Target, the chemotaxis protein CheD from an unclassified Halobaculum (possibly a single domain of it): MVATDGAVLVTSGLGSCLGVALYHPTTGVGGLLHAMLPEAADRPGADEKFVVDGIDALVDALAAAGAPPDGLHAKVAGAAQMIEFDLGEDAGSVGERNVAAAEAALADRDIPLVDADTGGARGRSLRFETDTGTLHVSYAGGETIVL

Starting binder, a nanobody of 126 residues: QVQLVESGGGLVQAGGSLRLSCAASGRTFSRYDMGWFRQAQGKEREFVATITGSDGSPYYTNSVKGRFTISRDDATNTVYLQMNSLKPEDTAIYYCAAGIFLFKSYLENPRVYAYWGQGTQVTVSS

Predicted starting complex, target first:
Amino acid sequence: MVATDGAVLVTSGLGSCLGVALYHPTTGVGGLLHAMLPEAADRPGADEKFVVDGIDALVDALAAAGAPPDGLHAKVAGAAQMIEFDLGEDAGSVGERNVAAAEAALADRDIPLVDADTGGARGRSLRFETDTGTLHVSYAGGETIVL
Amino acid sequence: QVQLVESGGGLVQAGGSLRLSCAASGRTFSRYDMGWFRQAQGKEREFVATITGSDGSPYYTNSVKGRFTISRDDATNTVYLQMNSLKPEDTAIYYCAAGIFLFKSYLENPRVYAYWGQGTQVTVSS
């Protein structure tokens, strides 16, 4: 999802999934990615499902909307270590792999992280204000923090 | 927004010492990993040291280990670089930087630190 002119972008249901907010401070153009897995490799699925492919696609979409890759800042949230009884440690491993893939993909593109709220055991919902670059993180039970 | 201001640079003879300071203002300082980078004339900016926000662990480039000590004071939002046994090759503009790193692999990469100071000159005469 990409927005200009101060739109608010929302996504919910971040268990082991990762939210990646990219924001260009001088143009106010921003976007929000909700990715589930680290990278596509040979797996079927839209680019947005994957952290690496989704970040690539989001950077391209932001450039087309007037926010060049130079000057982008990133905030990430999610990647909780959810308890998946049948899978045991696998859901936690997905979250950690998503974080690692995101940091690597951002670093490859010279995009600095300016805030993060990853890990833990709680699901999250995100609200991203593209005109300010403010990322609101809401947890189950109504607790909210600001990134 | 984080604003960073370096101080403490100057001219010193080889074998001498300097202490650099970087005052941070704005947001919660303790959240950031704080680093020092340097740039000699005609060279690329290079990693000197970083101290993590999470647990205060220091990391150094090999050429300064044992001579330089990075520290942080979260009560005053200040990071320091104590530079001992200075050599002419340490001559550079020293920059303070702030970033957030989820893994240690990127602490040495200047291109992914979000906030930078304007730099302070350190000159070591032979």

The site on CheD ran from a helix bearing V99, E103, A104 and A107, through a loop from D110 to V114, into a strand at D115 and A116. At the start, the binder's CDR3 covered the helix and loop, while its CDR1 residues R27 and R31 formed salt bridges with target D115.

Residues are numbered sequentially along each chain, not by an antibody scheme, and "position" always refers to the binder. All structures and binding effects here came from computation, and none was measured.

## Round 1: position 112

If I had to sum up the prediction for V to A at position 112, it'd be "much worse." The valine had rested against target A107 and D110, where the helix gives way to the loop. Alanine lost both contacts and only grazed target P112 and L113, so a lone methyl group was probably too short to fill this spot.

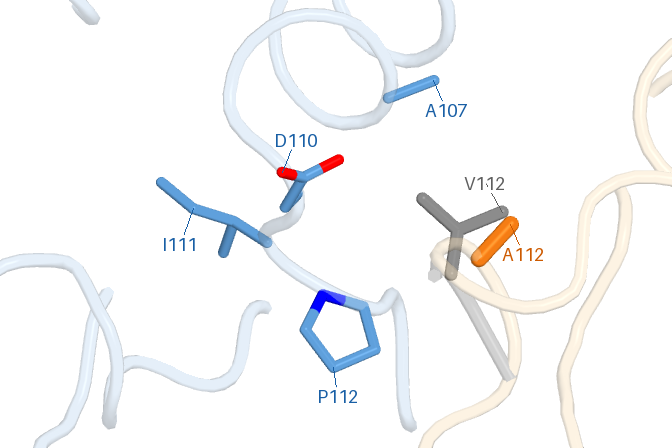
V to A at position 112 beside target A107, D110, I111 and P112, with the old side chain gray, the new one orange and target residues blue. Each close-up shows one of several predicted models, with close polar atoms joined by dashes; the text goes by what most predictions agree on, which may be fewer bonds.

## Round 2: positions 100 and 111

I to A at position 100, with R to T at position 111: a far worse binder, as predicted. The isoleucine had lain along target L113, V114 and D115, and the arginine had formed a salt bridge with target D110. The variant could not be placed reliably. Losing either the nonpolar bulk or the charge pair could have been responsible.

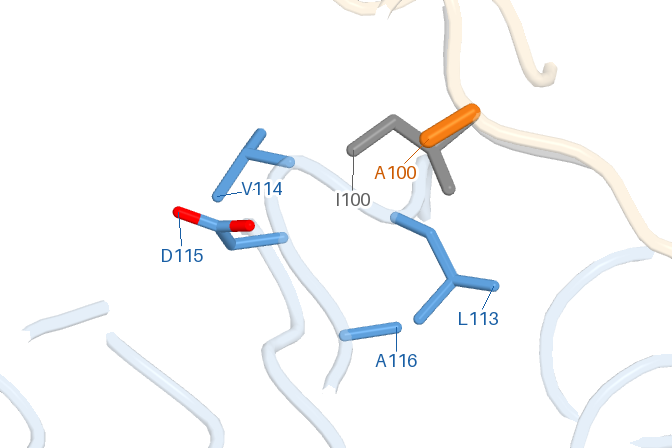
I to A at position 100, overlaid on the earlier pose, with target L113, V114, D115 and A116.

## Round 3: positions 114 and 115

Model output for A to G at position 114 and Y to L at position 115: severely impaired binding. The alanine had sat against target P112, while the tyrosine only brushed target V114. No dependable complex emerged. Glycine may have loosened CDR3, or the aromatic ring may have supported it, but the two effects could not be separated.

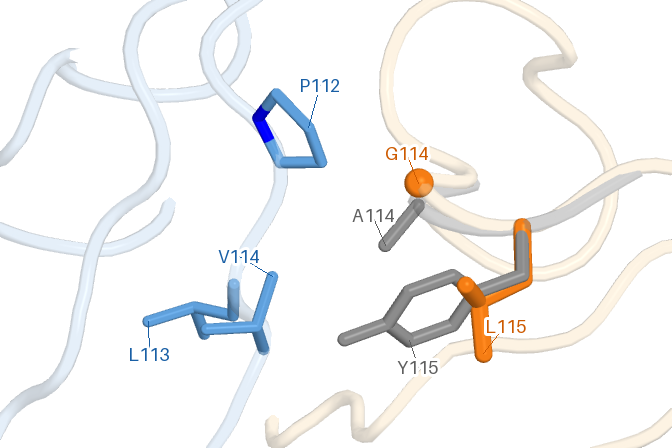
A to G at position 114 and Y to L at position 115, overlaid on the earlier pose, with target P112, L113 and V114.

## Round 4: positions 31 and 102

Summing up R to A at position 31 and L to M at position 102, I'd call the predicted binding much worse. Alanine gave up the salt bridge to target D115 and made no lasting contact. Methionine kept target V99 and the backbone hydrogen bond to E103, but lost the leucine's packing against E103 and L113. Binder A114 also left target P112. Either replacement might have caused the decline.

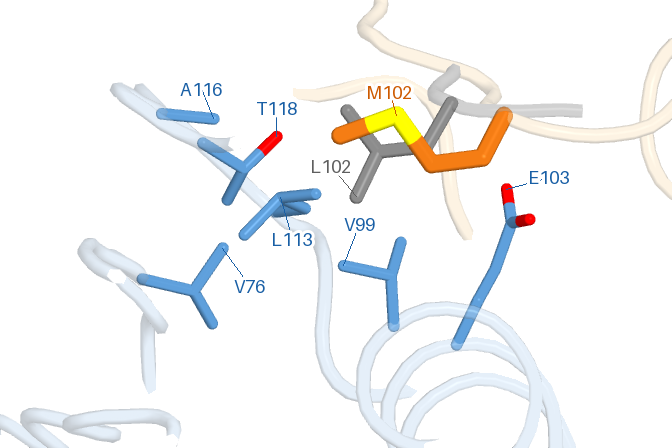
L to M at position 102, with target V76, V99, E103, L113, A116 and T118.

## Round 5: positions 102 and 106

L to V at position 102, with Y to D at position 106: a much poorer binder in the model. The leucine had spanned target V99, E103 and L113, and the tyrosine had covered target E103, A104 and A107. The variant's placement was uncertain. Plausibly, valine reached less far, while aspartate put a negative charge near the acidic target E103.

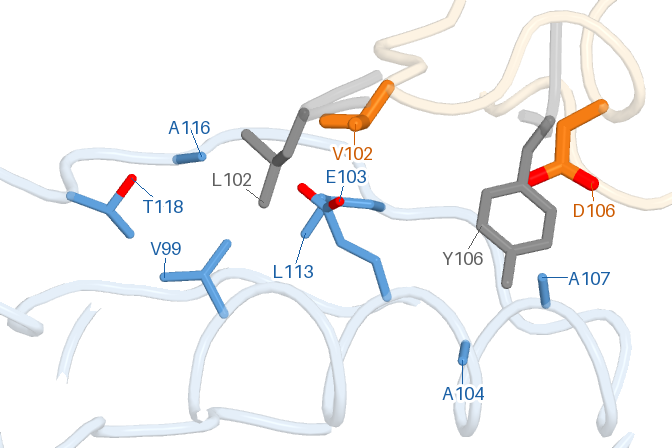
L to V at position 102 and Y to D at position 106, with target V99, E103, A104, A107, L113, A116 and T118.

## Round 6: positions 103 and 115

For F to P at position 103 and Y to K at position 115, the model returned sharply impaired binding and no trustworthy arrangement. The phenylalanine had touched target V99 and A100, and its backbone had hydrogen-bonded to target E103. Proline lacks an amide hydrogen and restricts the backbone, which could have broken that bond. Lysine, replacing a ring that skimmed target V114, may also have contributed.

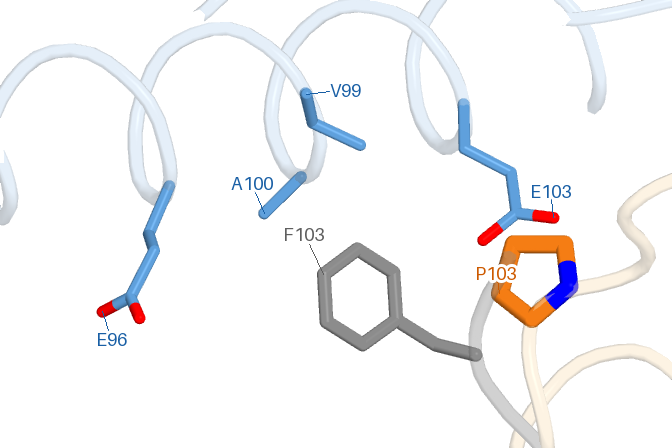
F to P at position 103, overlaid on the earlier pose, with target E96, V99, A100 and E103.

## Round 7: position 100

In a word, the prediction for I to V at position 100 was better, and this became the working design. Valine kept the contacts with target L113 and V114 while dropping the one with D115. A lost contact does not itself explain a gain, though the shorter branched side chain may have let CDR3 settle more comfortably.

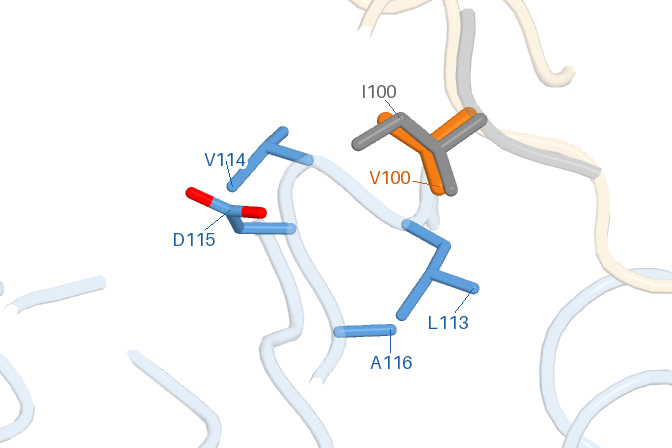
I to V at position 100, with target L113, V114, D115 and A116.

## Round 8: positions 101 and 113

F to V at position 101, with Y to H at position 113: a far worse binder by prediction. Before and after, position 101 only grazed target E103 and position 113 only grazed target P112. The contacts therefore offered no explanation. One or both of the original rings may have helped hold CDR3 in shape.

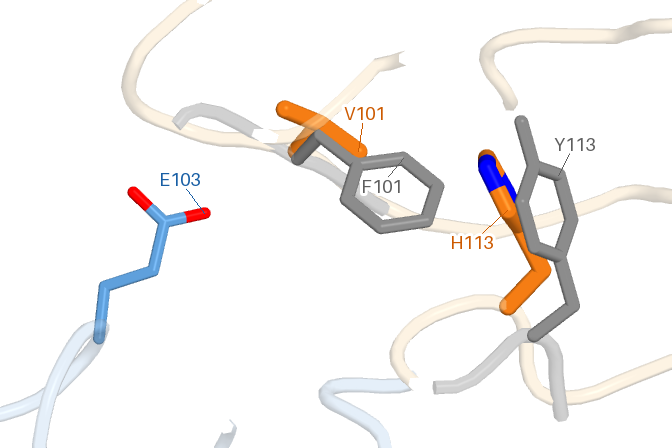
F to V at position 101 and Y to H at position 113, with target E103.

## Round 9: positions 100 and 103

Model output for V to T at position 100 and F to Y at position 103: impaired binding. Threonine traded packing against target V114 for a hydrogen bond to its backbone and a contact with D115. Tyrosine added a hydrogen bond to the backbone of target E96 and packing against E103, while binder A114 lost target P112. The new bonds may not have repaid the cost of stripping water from the hydroxyl groups.

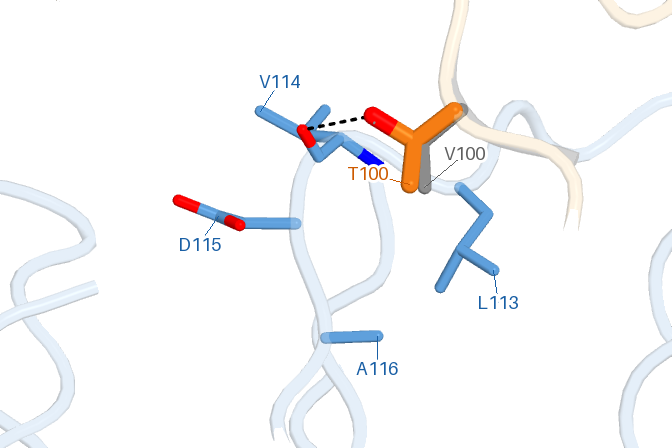
V to T at position 100, with target L113, V114, D115 and A116.

## Round 10: position 102

My summary of L to D at position 102 would be "much worse," going by the prediction. The leucine had nestled among target V99, E103 and L113, and with aspartate the model found no convincing way to dock the binder. This lone replacement suggested that a short acidic side chain was ill suited to a greasy patch bordered by a glutamate.

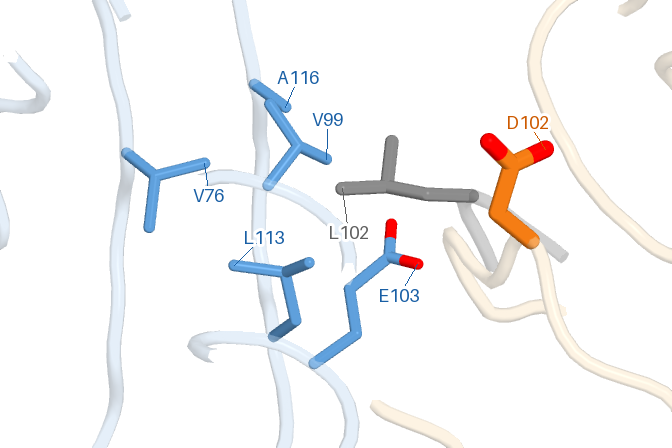
L to D at position 102, with target V76, V99, E103, L113 and A116.

## Round 11: position 115

Y to F at position 115: essentially no change in predicted binding. In the working design, the tyrosine by now lay against target H73 and V114, and phenylalanine did the same. The hydroxyl thus appeared dispensable. With nothing gained, the working design kept its tyrosine.

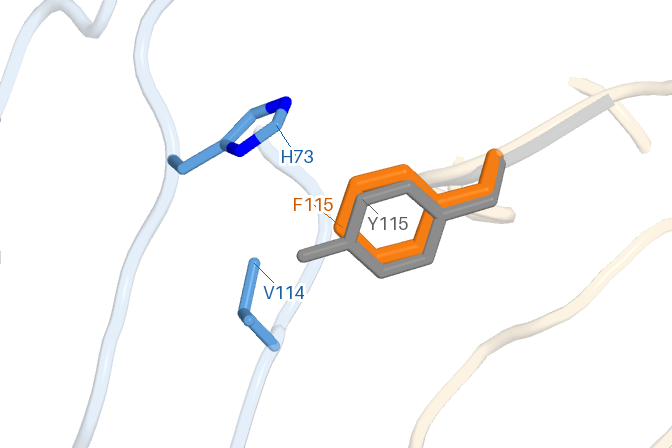
Y to F at position 115, with target H73 and V114.

## Round 12: positions 112 and 115

Model output for V to L at position 112 and Y to F at position 115: improved binding, and both were carried forward. Leucine met the same target residues as valine, A107 and D110, while phenylalanine retained target V114 but not H73. Since the phenylalanine alone had been neutral, leucine was the likely source of the gain. It perhaps filled the space that alanine had left emptier in round 1.

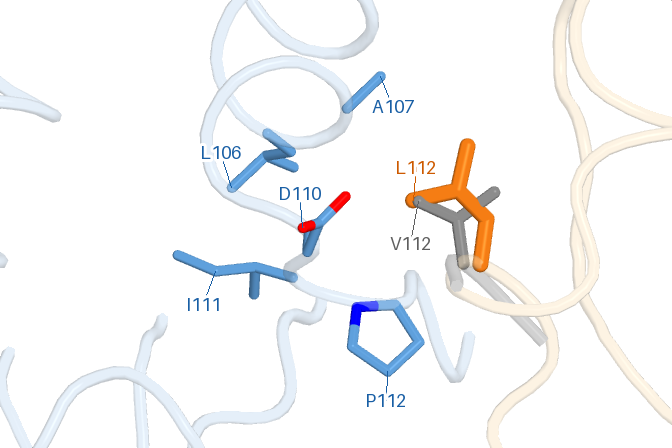
V to L at position 112, with target L106, A107, D110, I111 and P112.

## Round 13: positions 27 and 114

Asked to sum up R to H at position 27 and A to E at position 114, I'd say the forecast was far worse. The arginine had paired with target D115, and the alanine had touched target P112. The resulting complex was too uncertain to read. Histidine is shorter and mostly uncharged, and glutamate brought bulk and charge to a small nonpolar contact, so either was a possible cause.

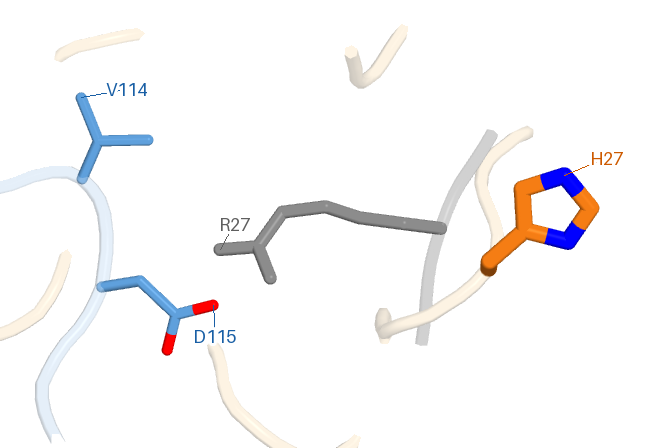
R to H at position 27, overlaid on the earlier pose, with target V114 and D115.

## Round 14: positions 111 and 112

R to L at position 111, with L to F at position 112: a much weaker binder, as modelled. No reliable binding mode was found. Leucine could not reproduce the arginine's salt bridge to target D110, and phenylalanine may have crowded target A107 and D110. As in round 2, the arginine was removed alongside another change, so its own contribution stayed unresolved.

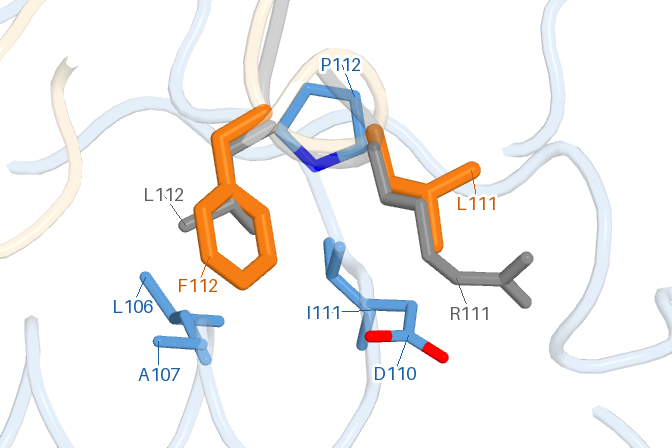
R to L at position 111 and L to F at position 112, with target L106, A107, D110, I111 and P112.

## Round 15: positions 32 and 103

For Y to W at position 32 and F to G at position 103, the model gave improved binding, and both entered the working design. The tyrosine had merely skimmed target V114, whereas tryptophan hydrogen-bonded to its backbone. Glycine gave up target V99 and A100 but preserved the backbone bond to E103. At target D115, binder R31 gained packing while binder R27 lost its salt bridge. Neither replacement was tested alone, but the ring at position 103 was evidently expendable in this setting.

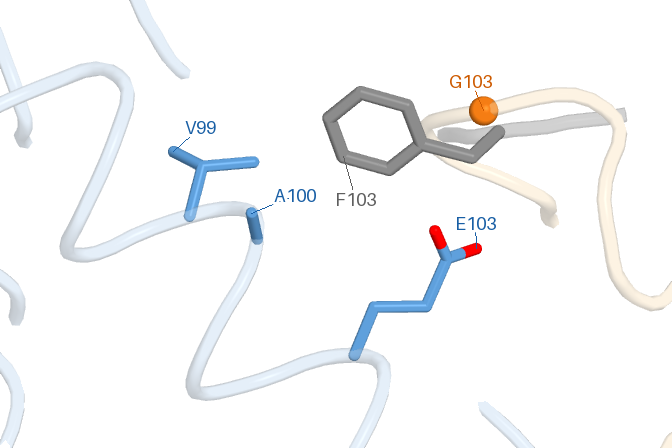
F to G at position 103, with target V99, A100 and E103.

## Round 16: positions 100 and 113

In one word, the prediction for V to K at position 100 and Y to W at position 113 was worse. The valine by now touched target L113, V114 and D115, with a backbone-to-backbone hydrogen bond to L113. Lysine kept that bond but exchanged V114 for A116, and formed no salt bridge with D115. Tryptophan, like tyrosine, only grazed target P112. An unpaired charge or an oversized ring could have accounted for the drop.

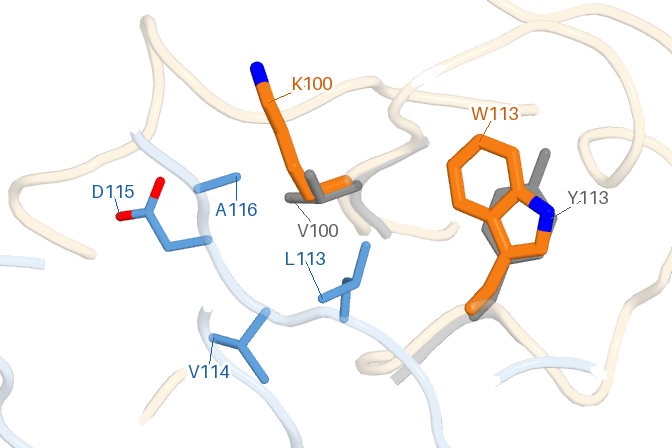
V to K at position 100 and Y to W at position 113, with target L113, V114, D115 and A116.

## Round 17: positions 31 and 101

R to Q at position 31, with F to L at position 101: a far worse binder in the prediction. Glutamine lost the arginine's salt bridge to target D115 and its hydrogen bond to the backbone of target V146. Leucine gained packing against target E103, L113 and A116.

Elsewhere, binder R27 regained target D115, binder N109 bonded to target D110, and binder A114 touched target V114. However, binder W32 and V100 lost their hydrogen bonds to the target backbone, and V100 left target V114. The new contacts apparently could not compensate for this rearrangement.

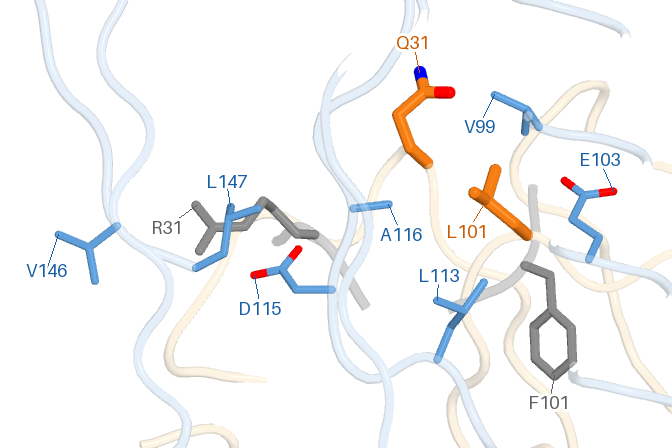
R to Q at position 31 and F to L at position 101, with target V99, E103, L113, D115, A116, V146 and L147.

## What the target wants

The best design was the working design from round 15, predicted to bind far better than the start, with a confidently modelled interface. It carried Y to W at position 32, I to V at position 100, F to G at position 103, V to L at position 112 and Y to F at position 115.

Final binder sequence: QVQLVESGGGLVQAGGSLRLSCAASGRTFSRWDMGWFRQAQGKEREFVATITGSDGSPYYTNSVKGRFTISRDDATNTVYLQMNSLKPEDTAIYYCAAGVFLGKSYLENPRLYAFWGQGTQVTVSS

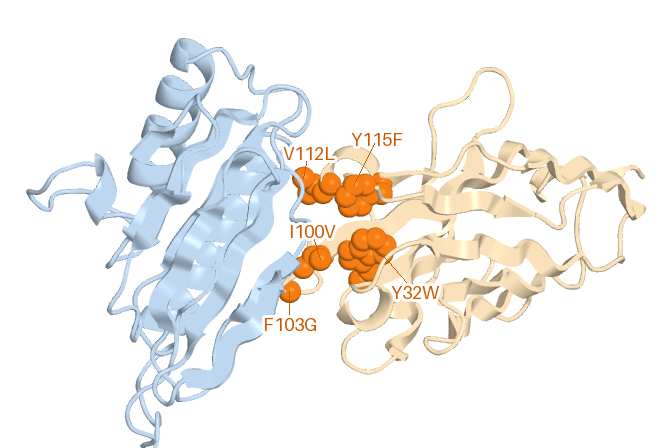
The whole final complex, with the target pale blue, the binder pale orange and the side chains that differ from the start as orange spheres.

The predictions favored a nonpolar CDR3 surface with closely matched side chains: valine at position 100 against target L113 and V114, leucine at position 102 between target V99 and L113, and leucine at position 112 against target A107 and D110. The binder's Y106 covered the helix, its A114 met target P112, and either tyrosine or phenylalanine served at position 115.

Around this core, the favored design had arginines at positions 31 and 111, paired with target D115 and D110. Every variant lacking either fared much worse, though always with a second replacement present. Hydrogen bonds involving backbone atoms completed the interface, from binder W32 to target V114, binder V100 to target L113, and binder positions 102 and 103 to target E103.

The predictions argued most directly against aspartate at position 102 and alanine at position 112. Paired replacements also counseled caution with polar side chains at position 100, proline at position 103, acids at positions 106 and 114, and changes to the rings at positions 101 and 113, however little those rings touched the target.